Reshaping an antibody against a DUF4250 domain

The target is a DUF4250 domain-containing protein from a Bacteroidales bacterium, and the binder is an antibody Fv. All structures and binding effects here come from computation rather than experiment.

Target: MKTKDDAYAAFERLMNEKEIFRDETLSFEDICAEAGADPEELEKRLIAELGYRGEELVSAYRRIEKVP

Starting design: VH: EVKLVESGGGLVQPGGSLKLSCAASGITFSSYDMSWVRQTPEKRLEWVAYINSDSSKIYYPDTVKGRFTISRDNAKNSLYLQMSSLRSEDTAMYYCARDSKLKYLGWTMAVWGAGTTVTVSS VL: DIQMTQSPSSLSASLGGKVTITCKASQDISNFLAWYQHKPGKGPRLLIQYTDILRPDIPSRFTGSGSGRDYSFSISNLEPEDIAIYYCLQYNSLYTFGGGTQLEIK

Backbone model:
Amino acid sequence: MKTKDDAYAAFERLMNEKEIFRDETLSFEDICAEAGADPEELEKRLIAELGYRGEELVSAYRRIEKVP
Amino acid sequence: EVKLVESGGGLVQPGGSLKLSCAASGITFSSYDMSWVRQTPEKRLEWVAYINSDSSKIYYPDTVKGRFTISRDNAKNSLYLQMSSLRSEDTAMYYCARDSKLKYLGWTMAVWGAGTTVTVSS
Amino acid sequence: DIQMTQSPSSLSASLGGKVTITCKASQDISNFLAWYQHKPGKGPRLLIQYTDILRPDIPSRFTGSGSGRDYSFSISNLEPEDIAIYYCLQYNSLYTFGGGTQLEIK
């Protein structure tokens, strides 16, 4: 059902709108599953776009304190 | 490897036109937002245009609005900047840069080309 | 439009030393601030995102801090390769760069 572009957009919404990275029970693979994304393909794009591996990206995001 | 290569710079008279190109490789170009940024002779960096992946959102600062047009051809992995009504203050090194839509760590331009020079002079 | 005031415009410092560069925004930018290094013949290099998050390949001697309208960037243990122009970028609303800081090593 989801194309690579649809899955990436779902990942973006989960990260941007839901801030899913704050749920410490979810691995990068779990977040990809929620987005309907292939972890290997999404990771390639994240490395190219941001310079982070999937696990590194989620860990970096978790260091960002929520703004009141 | 992700690579962005600008071309099309040169010497042009005031009031003239130039079209810059940016060729992308090593990425799925159609999935990324893109910007043009210039560095003036005074070493100031100025953002001059943004286009999202499907060209549905395009933004310019007031300094170039109405004179510059950003466009893209996703089939050719290419980004363009059409410049018209050029002024001496448009003299700069022009860079293309890739944007990202991810909040916090992605809304910055992490990948840049080496630039192409535009000189507007009589 | 958000204006960025970067200070100082130039710095001269000794090897092994520490320098600090500041940027002040005309309004609250909610930590949406990045720092770039620019050397001749290359595109700018992104060092720090979202005020204080280092990119994976950037040494920890580069640091960022700040909030609201006031942001700082520091380089400790200066090395010869740190000679460059440094820029802040606000990205809370569109993009505005600071005026730049030329770092020299004496």

Numbering runs sequentially along each chain. Antibody residues are marked VH or VL, and unmarked residues are the target's.

The starting design lays its CDR-H3 loop across a largely helical surface. VH Leu102 rests against Phe11, Glu12 and Met15, while VH Tyr104 and Leu105 cover Tyr61 and Ile64. CDR-H1 reaches Arg45 and Glu49, and CDR-L2 meets Tyr52 and Ile64. Each design is compared with the parent, the best so far.

Problem 1. VH Ser31 hydrogen-bonds to Asp5 and Arg45, VH Ser100 grazes Tyr8, Glu49 and Leu50, and VH Lys103 forms a salt bridge with Glu19. What follows from VH Ser31→Asn, Ser100→Tyr and Lys103→Val?

Solution. Predicted affinity decreases, and no reliable pose emerges. Valine cannot pair with Glu19, though any of the changes could be responsible.

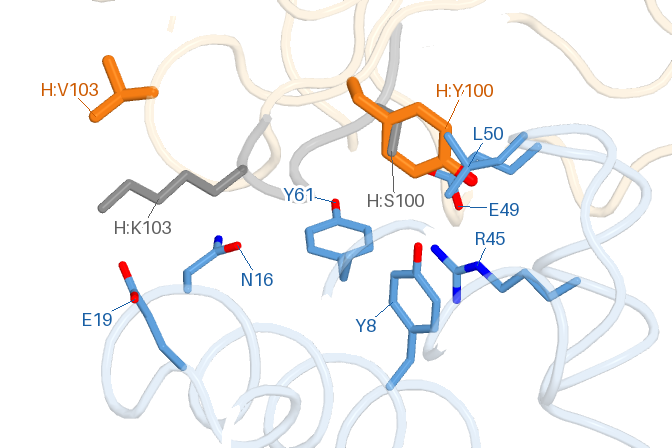
VH Lys103→Val and Ser100→Tyr overlaid on the parent's pose near Glu19 and Tyr8, with old side chains gray, new ones orange and target residues blue. Only one of the repeated predictions is pictured each time, with dashes for its possible hydrogen bonds; the text counts only contacts that most of the models share.

Problem 2. VH Tyr32 lies against Glu49, and VH Leu102 against Phe11, Glu12 and Met15. How do VH Tyr32→Asp and Leu102→Val fare?

Solution. The calculation strongly disfavors them and finds no dependable pose. Aspartate may repel Glu49, and valine may be too short to reach Met15.

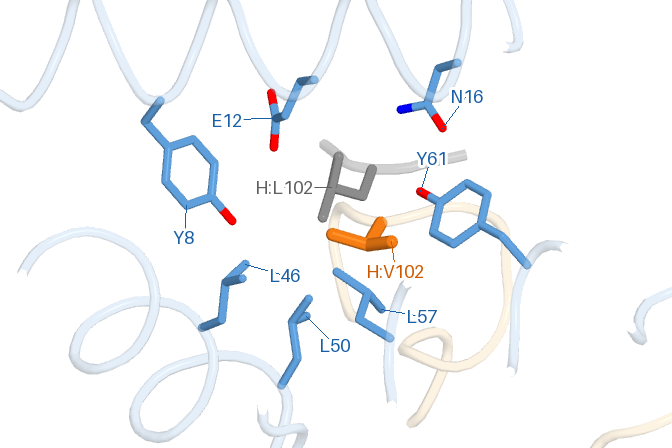
VH Leu102→Val among Glu12, Leu57 and Tyr61.

Problem 3. VH Thr108, in CDR-H3, makes no lasting target contact. What does VH Thr108→Gly do?

Solution. It is expected to reduce affinity, and the pose becomes uncertain. Contacts do not explain this, but glycine might loosen the loop.

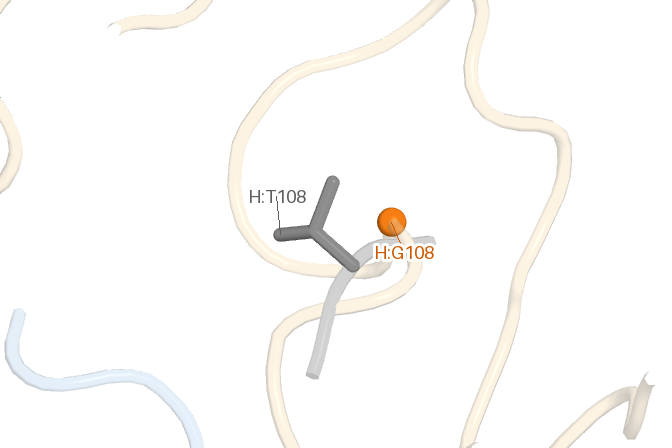
VH Thr108→Gly, with no target residue close enough to draw.

Problem 4. VH Ser100 brushes the target, VH Leu105 packs against Ala60, Tyr61 and Ile64, and VL Pro56 against Tyr52. What about VH Ser100→Thr, VH Leu105→Arg and VL Pro56→Asp?

Solution. This design scores below the parent, without a credible pose. Placing charges at two nonpolar contacts is a plausible cause.

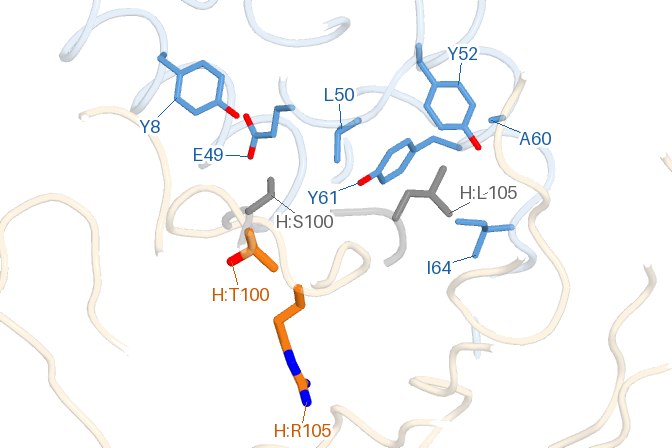
VH Leu105→Arg and Ser100→Thr overlaid on the parent's pose near Tyr61 and Glu49.

Problem 5. The framework residue VL Gln49 just skims Tyr52. What happens with VL Gln49→Trp?

Solution. Predicted affinity increases, making this the new parent. Tryptophan hydrogen-bonds to Tyr52 and packs against it, Ala60, Tyr61 and Ile64. Its broad ring probably suits this nonpolar patch, although VH Leu102 leaves Phe11.

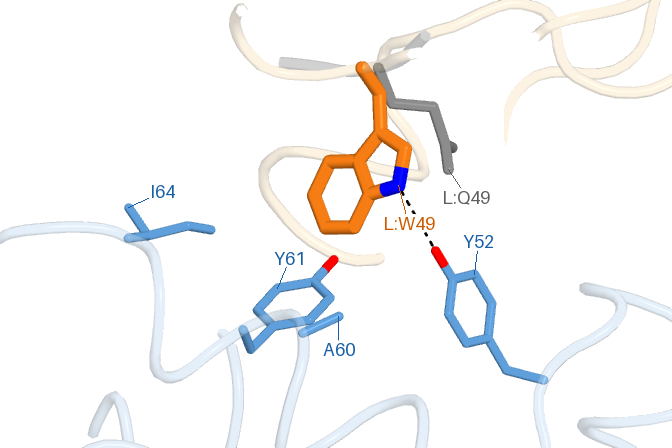
VL Gln49→Trp beside Tyr52, Ala60, Tyr61 and Ile64.

Problem 6. VH Leu105 now sits against Tyr52 and Tyr61, and VL Ile53 against Ala60 and Arg63. How do VH Leu105→Trp and VL Ile53→Asp compare?

Solution. They are predicted to be very damaging, leaving no reliable pose. Another tryptophan may crowd the patch, while aspartate gives up nonpolar surface.

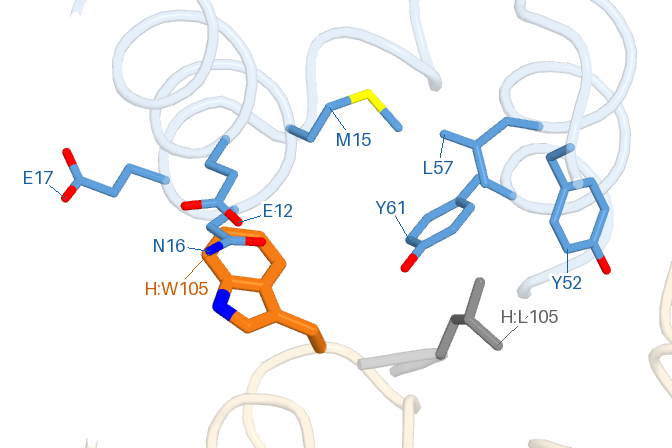
VH Leu105→Trp overlaid on the parent's pose near Tyr52, Leu57 and Tyr61.

Problem 7. VH Ile27 lightly touches Glu49, and VL Tyr50 leans on Ile64. What comes of VH Ile27→Leu with VL Tyr50→Val?

Solution. Predicted affinity decreases sharply, and the placement is unresolved. Losing the ring over Ile64 may matter, but neither change is tested alone.

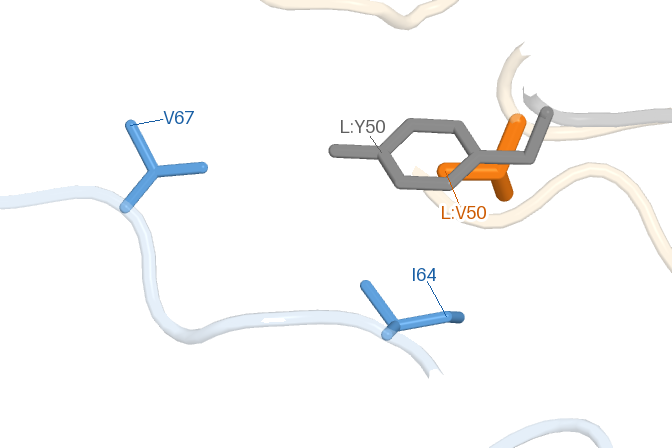
VL Tyr50→Val near Ile64 and Val67.

Problem 8. VH Ser100 grazes Leu50, and VL Pro56 rests on Tyr52 and Glu56. What is the effect of VH Ser100→Ile and VL Pro56→Thr?

Solution. The pair scores far below the parent, and the pose shifts. Isoleucine finds no stable contact. Threonine hydrogen-bonds to the Gly51 backbone but leaves Tyr52, and VH Leu102 comes off Met15. The lost packing may outweigh the new polar contacts.

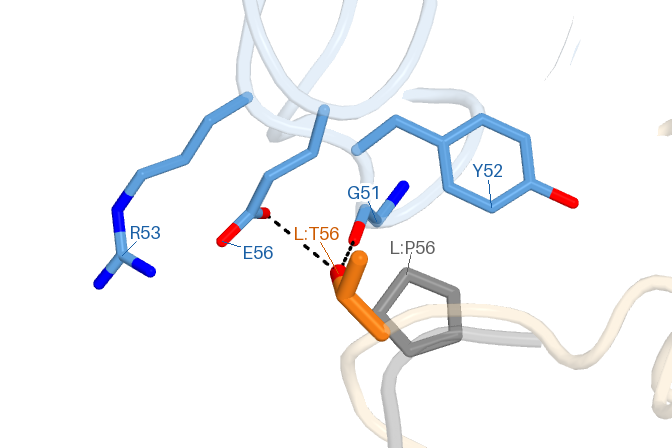
VL Pro56→Thr near Gly51, Tyr52 and Glu56.

Problem 9. VH Leu105 and VL Pro56 both touch Tyr52. Where do VH Leu105→Val and VL Pro56→Leu lead?

Solution. They are expected to reduce affinity greatly, and no convincing pose appears. Both remain nonpolar, suggesting that shape or proline's rigidity matters too.

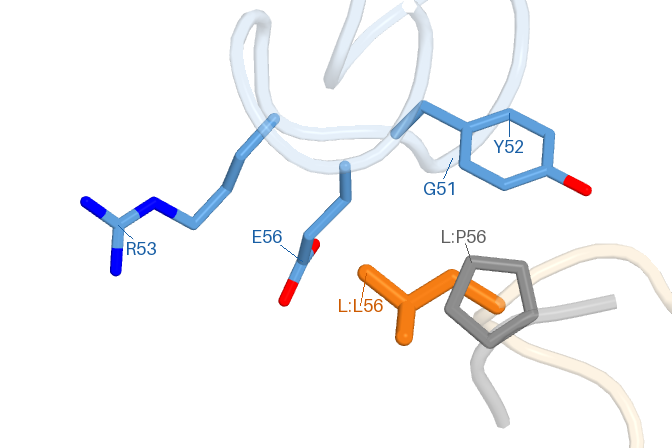
VL Pro56→Leu near Tyr52 and Glu56.

Problem 10. VH Tyr104 covers Tyr61 and Ile64, and VH Leu105 meets Tyr52 and Tyr61. What do VH Tyr104→His and Leu105→Tyr bring?

Solution. The calculation disfavors them, and the antibody repositions. Histidine holds no steady contact, while the new tyrosine hydrogen-bonds to Glu19 and packs against Phe21 and Ile64. Both positions abandon Tyr61, a likely cost.

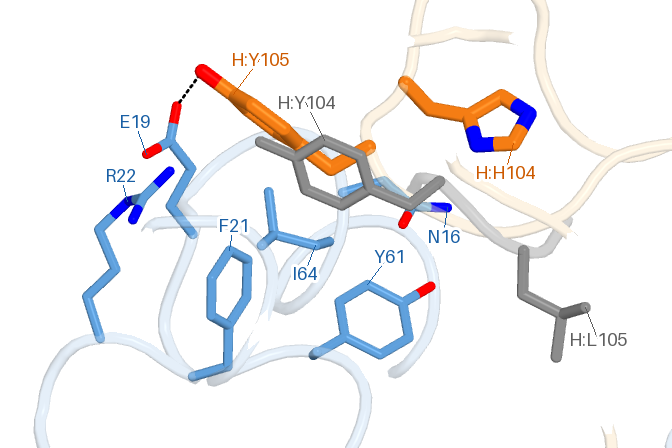
VH Leu105→Tyr and Tyr104→His near Glu19, Phe21 and Tyr61, with the parent overlaid on the new pose.

Problem 11. VH Ile27 skims Glu49, VH Ser31 hydrogen-bonds to Arg45, and VH Lys103 pairs with Glu19. What about VH Ile27→Phe, Ser31→Arg and Lys103→Glu?

Solution. The trio is predicted to be highly damaging, with no trustworthy pose. Like charges could face each other at both Arg45 and Glu19.

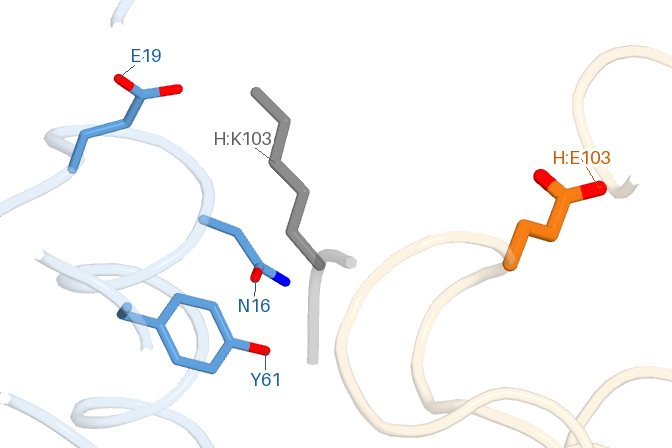
VH Lys103→Glu overlaid on the parent's pose near Asn16, Glu19 and Tyr61.

Problem 12. VH Tyr32 packs against and hydrogen-bonds to Glu49, while VL Asp52 brushes Arg63. How do VH Tyr32→Gly and VL Asp52→Ser perform?

Solution. The calculation favors them, and this becomes the parent. Neither new residue keeps a target contact. VH Val2 settles against Ala48 and VH Thr28 against Arg45, while the Glu19 salt bridge disappears. Removing the ring may let CDR-H1 reseat, but the contacts give no clear explanation.

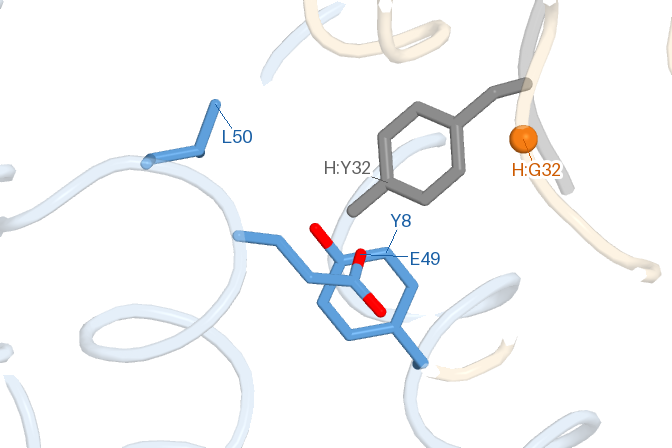
VH Tyr32→Gly near Tyr8, Glu49 and Leu50.

Problem 13. VL Trp49 spans Tyr52, Ala60, Tyr61 and Ile64. What does the reversal, VL Trp49→Gln, do?

Solution. Predicted affinity is essentially unchanged, and the parent keeps its tryptophan. Glutamine retains only the Tyr52 hydrogen bond, but VH Leu102 regains Phe11 and VH Tyr104 bonds to Glu19, perhaps compensating. Tryptophan's advantage seems to depend on context.

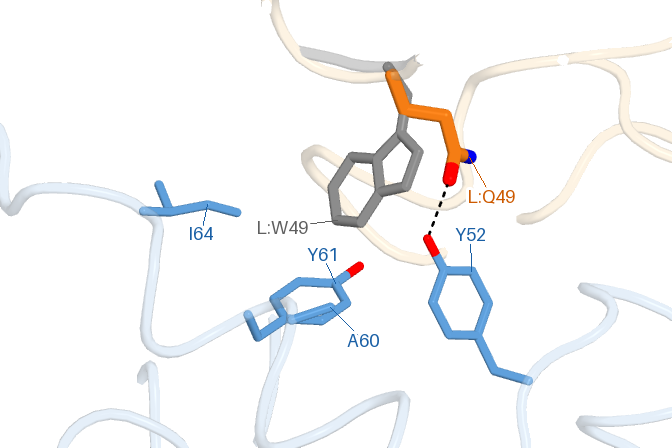
VL Trp49→Gln beside Tyr52, Ala60, Tyr61 and Ile64.

Problem 14. VH Leu102 nestles among Glu12, Met15, Leu57 and Tyr61. What results from VH Leu102→Tyr?

Solution. Predicted affinity decreases steeply, even though the Glu19 salt bridge returns. The ring reaches Tyr8, Phe11 and Leu50 but loses Leu57 and Tyr61. The pocket apparently fits leucine's branched shape better.

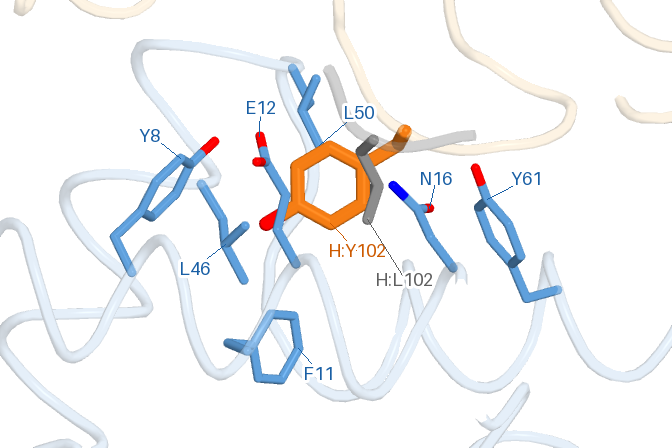
VH Leu102→Tyr among Tyr8, Phe11, Leu50 and Tyr61.

Problem 15. VH Thr28 touches Arg45 and Glu49, VH Leu102 occupies its pocket, and VL Asn92 has no regular partner. What about VH Thr28→Asp, VH Leu102→Phe and VL Asn92→Tyr?

Solution. This design scores far below the parent. Aspartate pairs with Arg45 but approaches the like-charged Asp5, and the tyrosine finds no partner. Phenylalanine also leaves Leu57 and Tyr61, hinting that the ring, more than a hydroxyl, is the difficulty at VH 102.

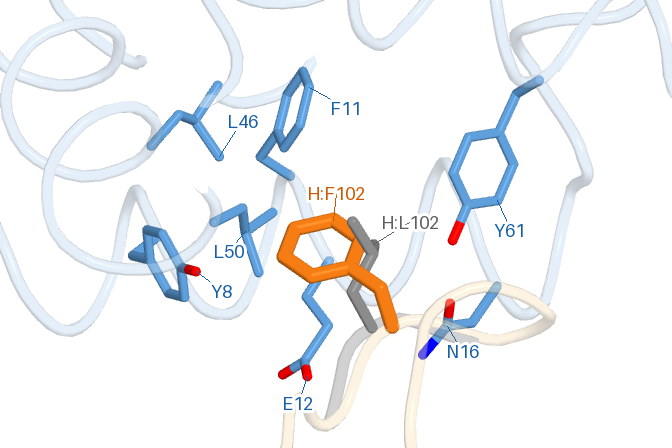
VH Leu102→Phe among Tyr8, Phe11, Leu46 and Leu50.

Problem 16. VH Asp99 and VL Phe32 make no steady target contact, and VH Ala110 grazes Glu49. How do VH Asp99→Met, VH Ala110→Leu and VL Phe32→Tyr fare?

Solution. They are expected to enhance affinity and are kept. Only the leucine touches the target, lightly, at Glu49 and Leu50. VH Lys103 recovers its Glu19 salt bridge, and VH Arg98 no longer crowds the like-charged Arg45. The benefit may come through CDR-H3's shape, but no single change can be credited.

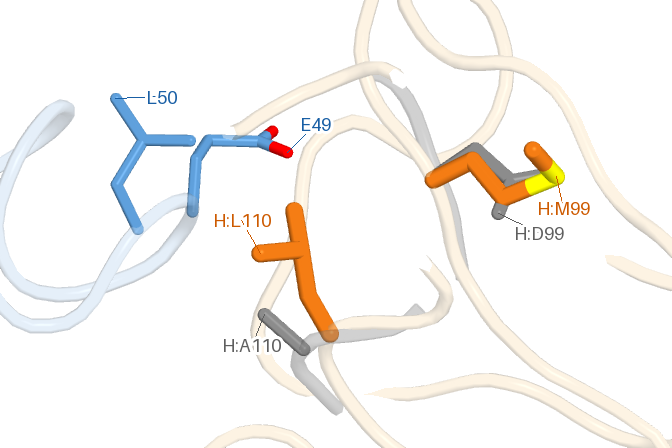
VH Ala110→Leu and Asp99→Met near Glu49 and Leu50.

Design 16 is the overall best, scoring far above the start with a confidently predicted interface. It carries VH Tyr32→Gly, Asp99→Met and Ala110→Leu, plus VL Phe32→Tyr, Gln49→Trp and Asp52→Ser.

Final design: VH: EVKLVESGGGLVQPGGSLKLSCAASGITFSSGDMSWVRQTPEKRLEWVAYINSDSSKIYYPDTVKGRFTISRDNAKNSLYLQMSSLRSEDTAMYYCARMSKLKYLGWTMLVWGAGTTVTVSS VL: DIQMTQSPSSLSASLGGKVTITCKASQDISNYLAWYQHKPGKGPRLLIWYTSILRPDIPSRFTGSGSGRDYSFSISNLEPEDIAIYYCLQYNSLYTFGGGTQLEIK

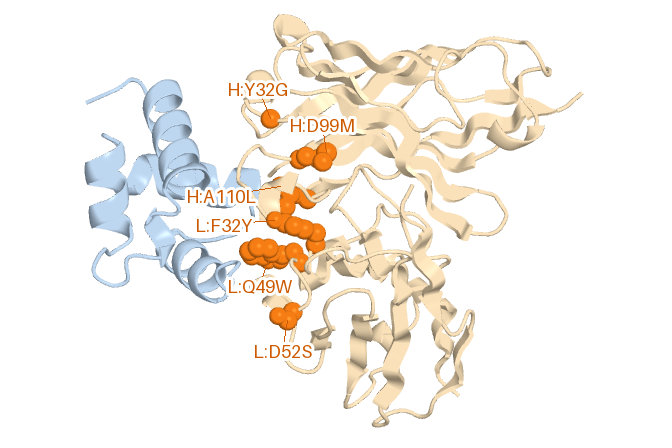
The final complex, with the target pale blue, the antibody pale orange and changed side chains as orange spheres.

The predictions favor a binder that covers the target's nonpolar surface closely. The clearest preference is for leucine at VH 102, against Met15, Leu57 and Tyr61. The patch around Tyr52, Tyr61 and Ile64 is served by aromatic rings at VH 104 and VL 50, leucine at VH 105 and proline at VL 56, although these are only tested in combined changes. Tryptophan fits at VL 49, with glutamine scoring similarly in a later parent. At the edges, the favored design sets positive side chains, VH Lys103 and Arg98, against Glu19 and Glu49, and the small, polar VH Ser31 against Arg45.

The calculations argue against rings at VH 102 and glycine at VH 108, and less directly against charges on the nonpolar patch or like charges face to face. Further predicted gains come with changes at positions that end up hardly touching the target, so the residues supporting the loops deserve attention too.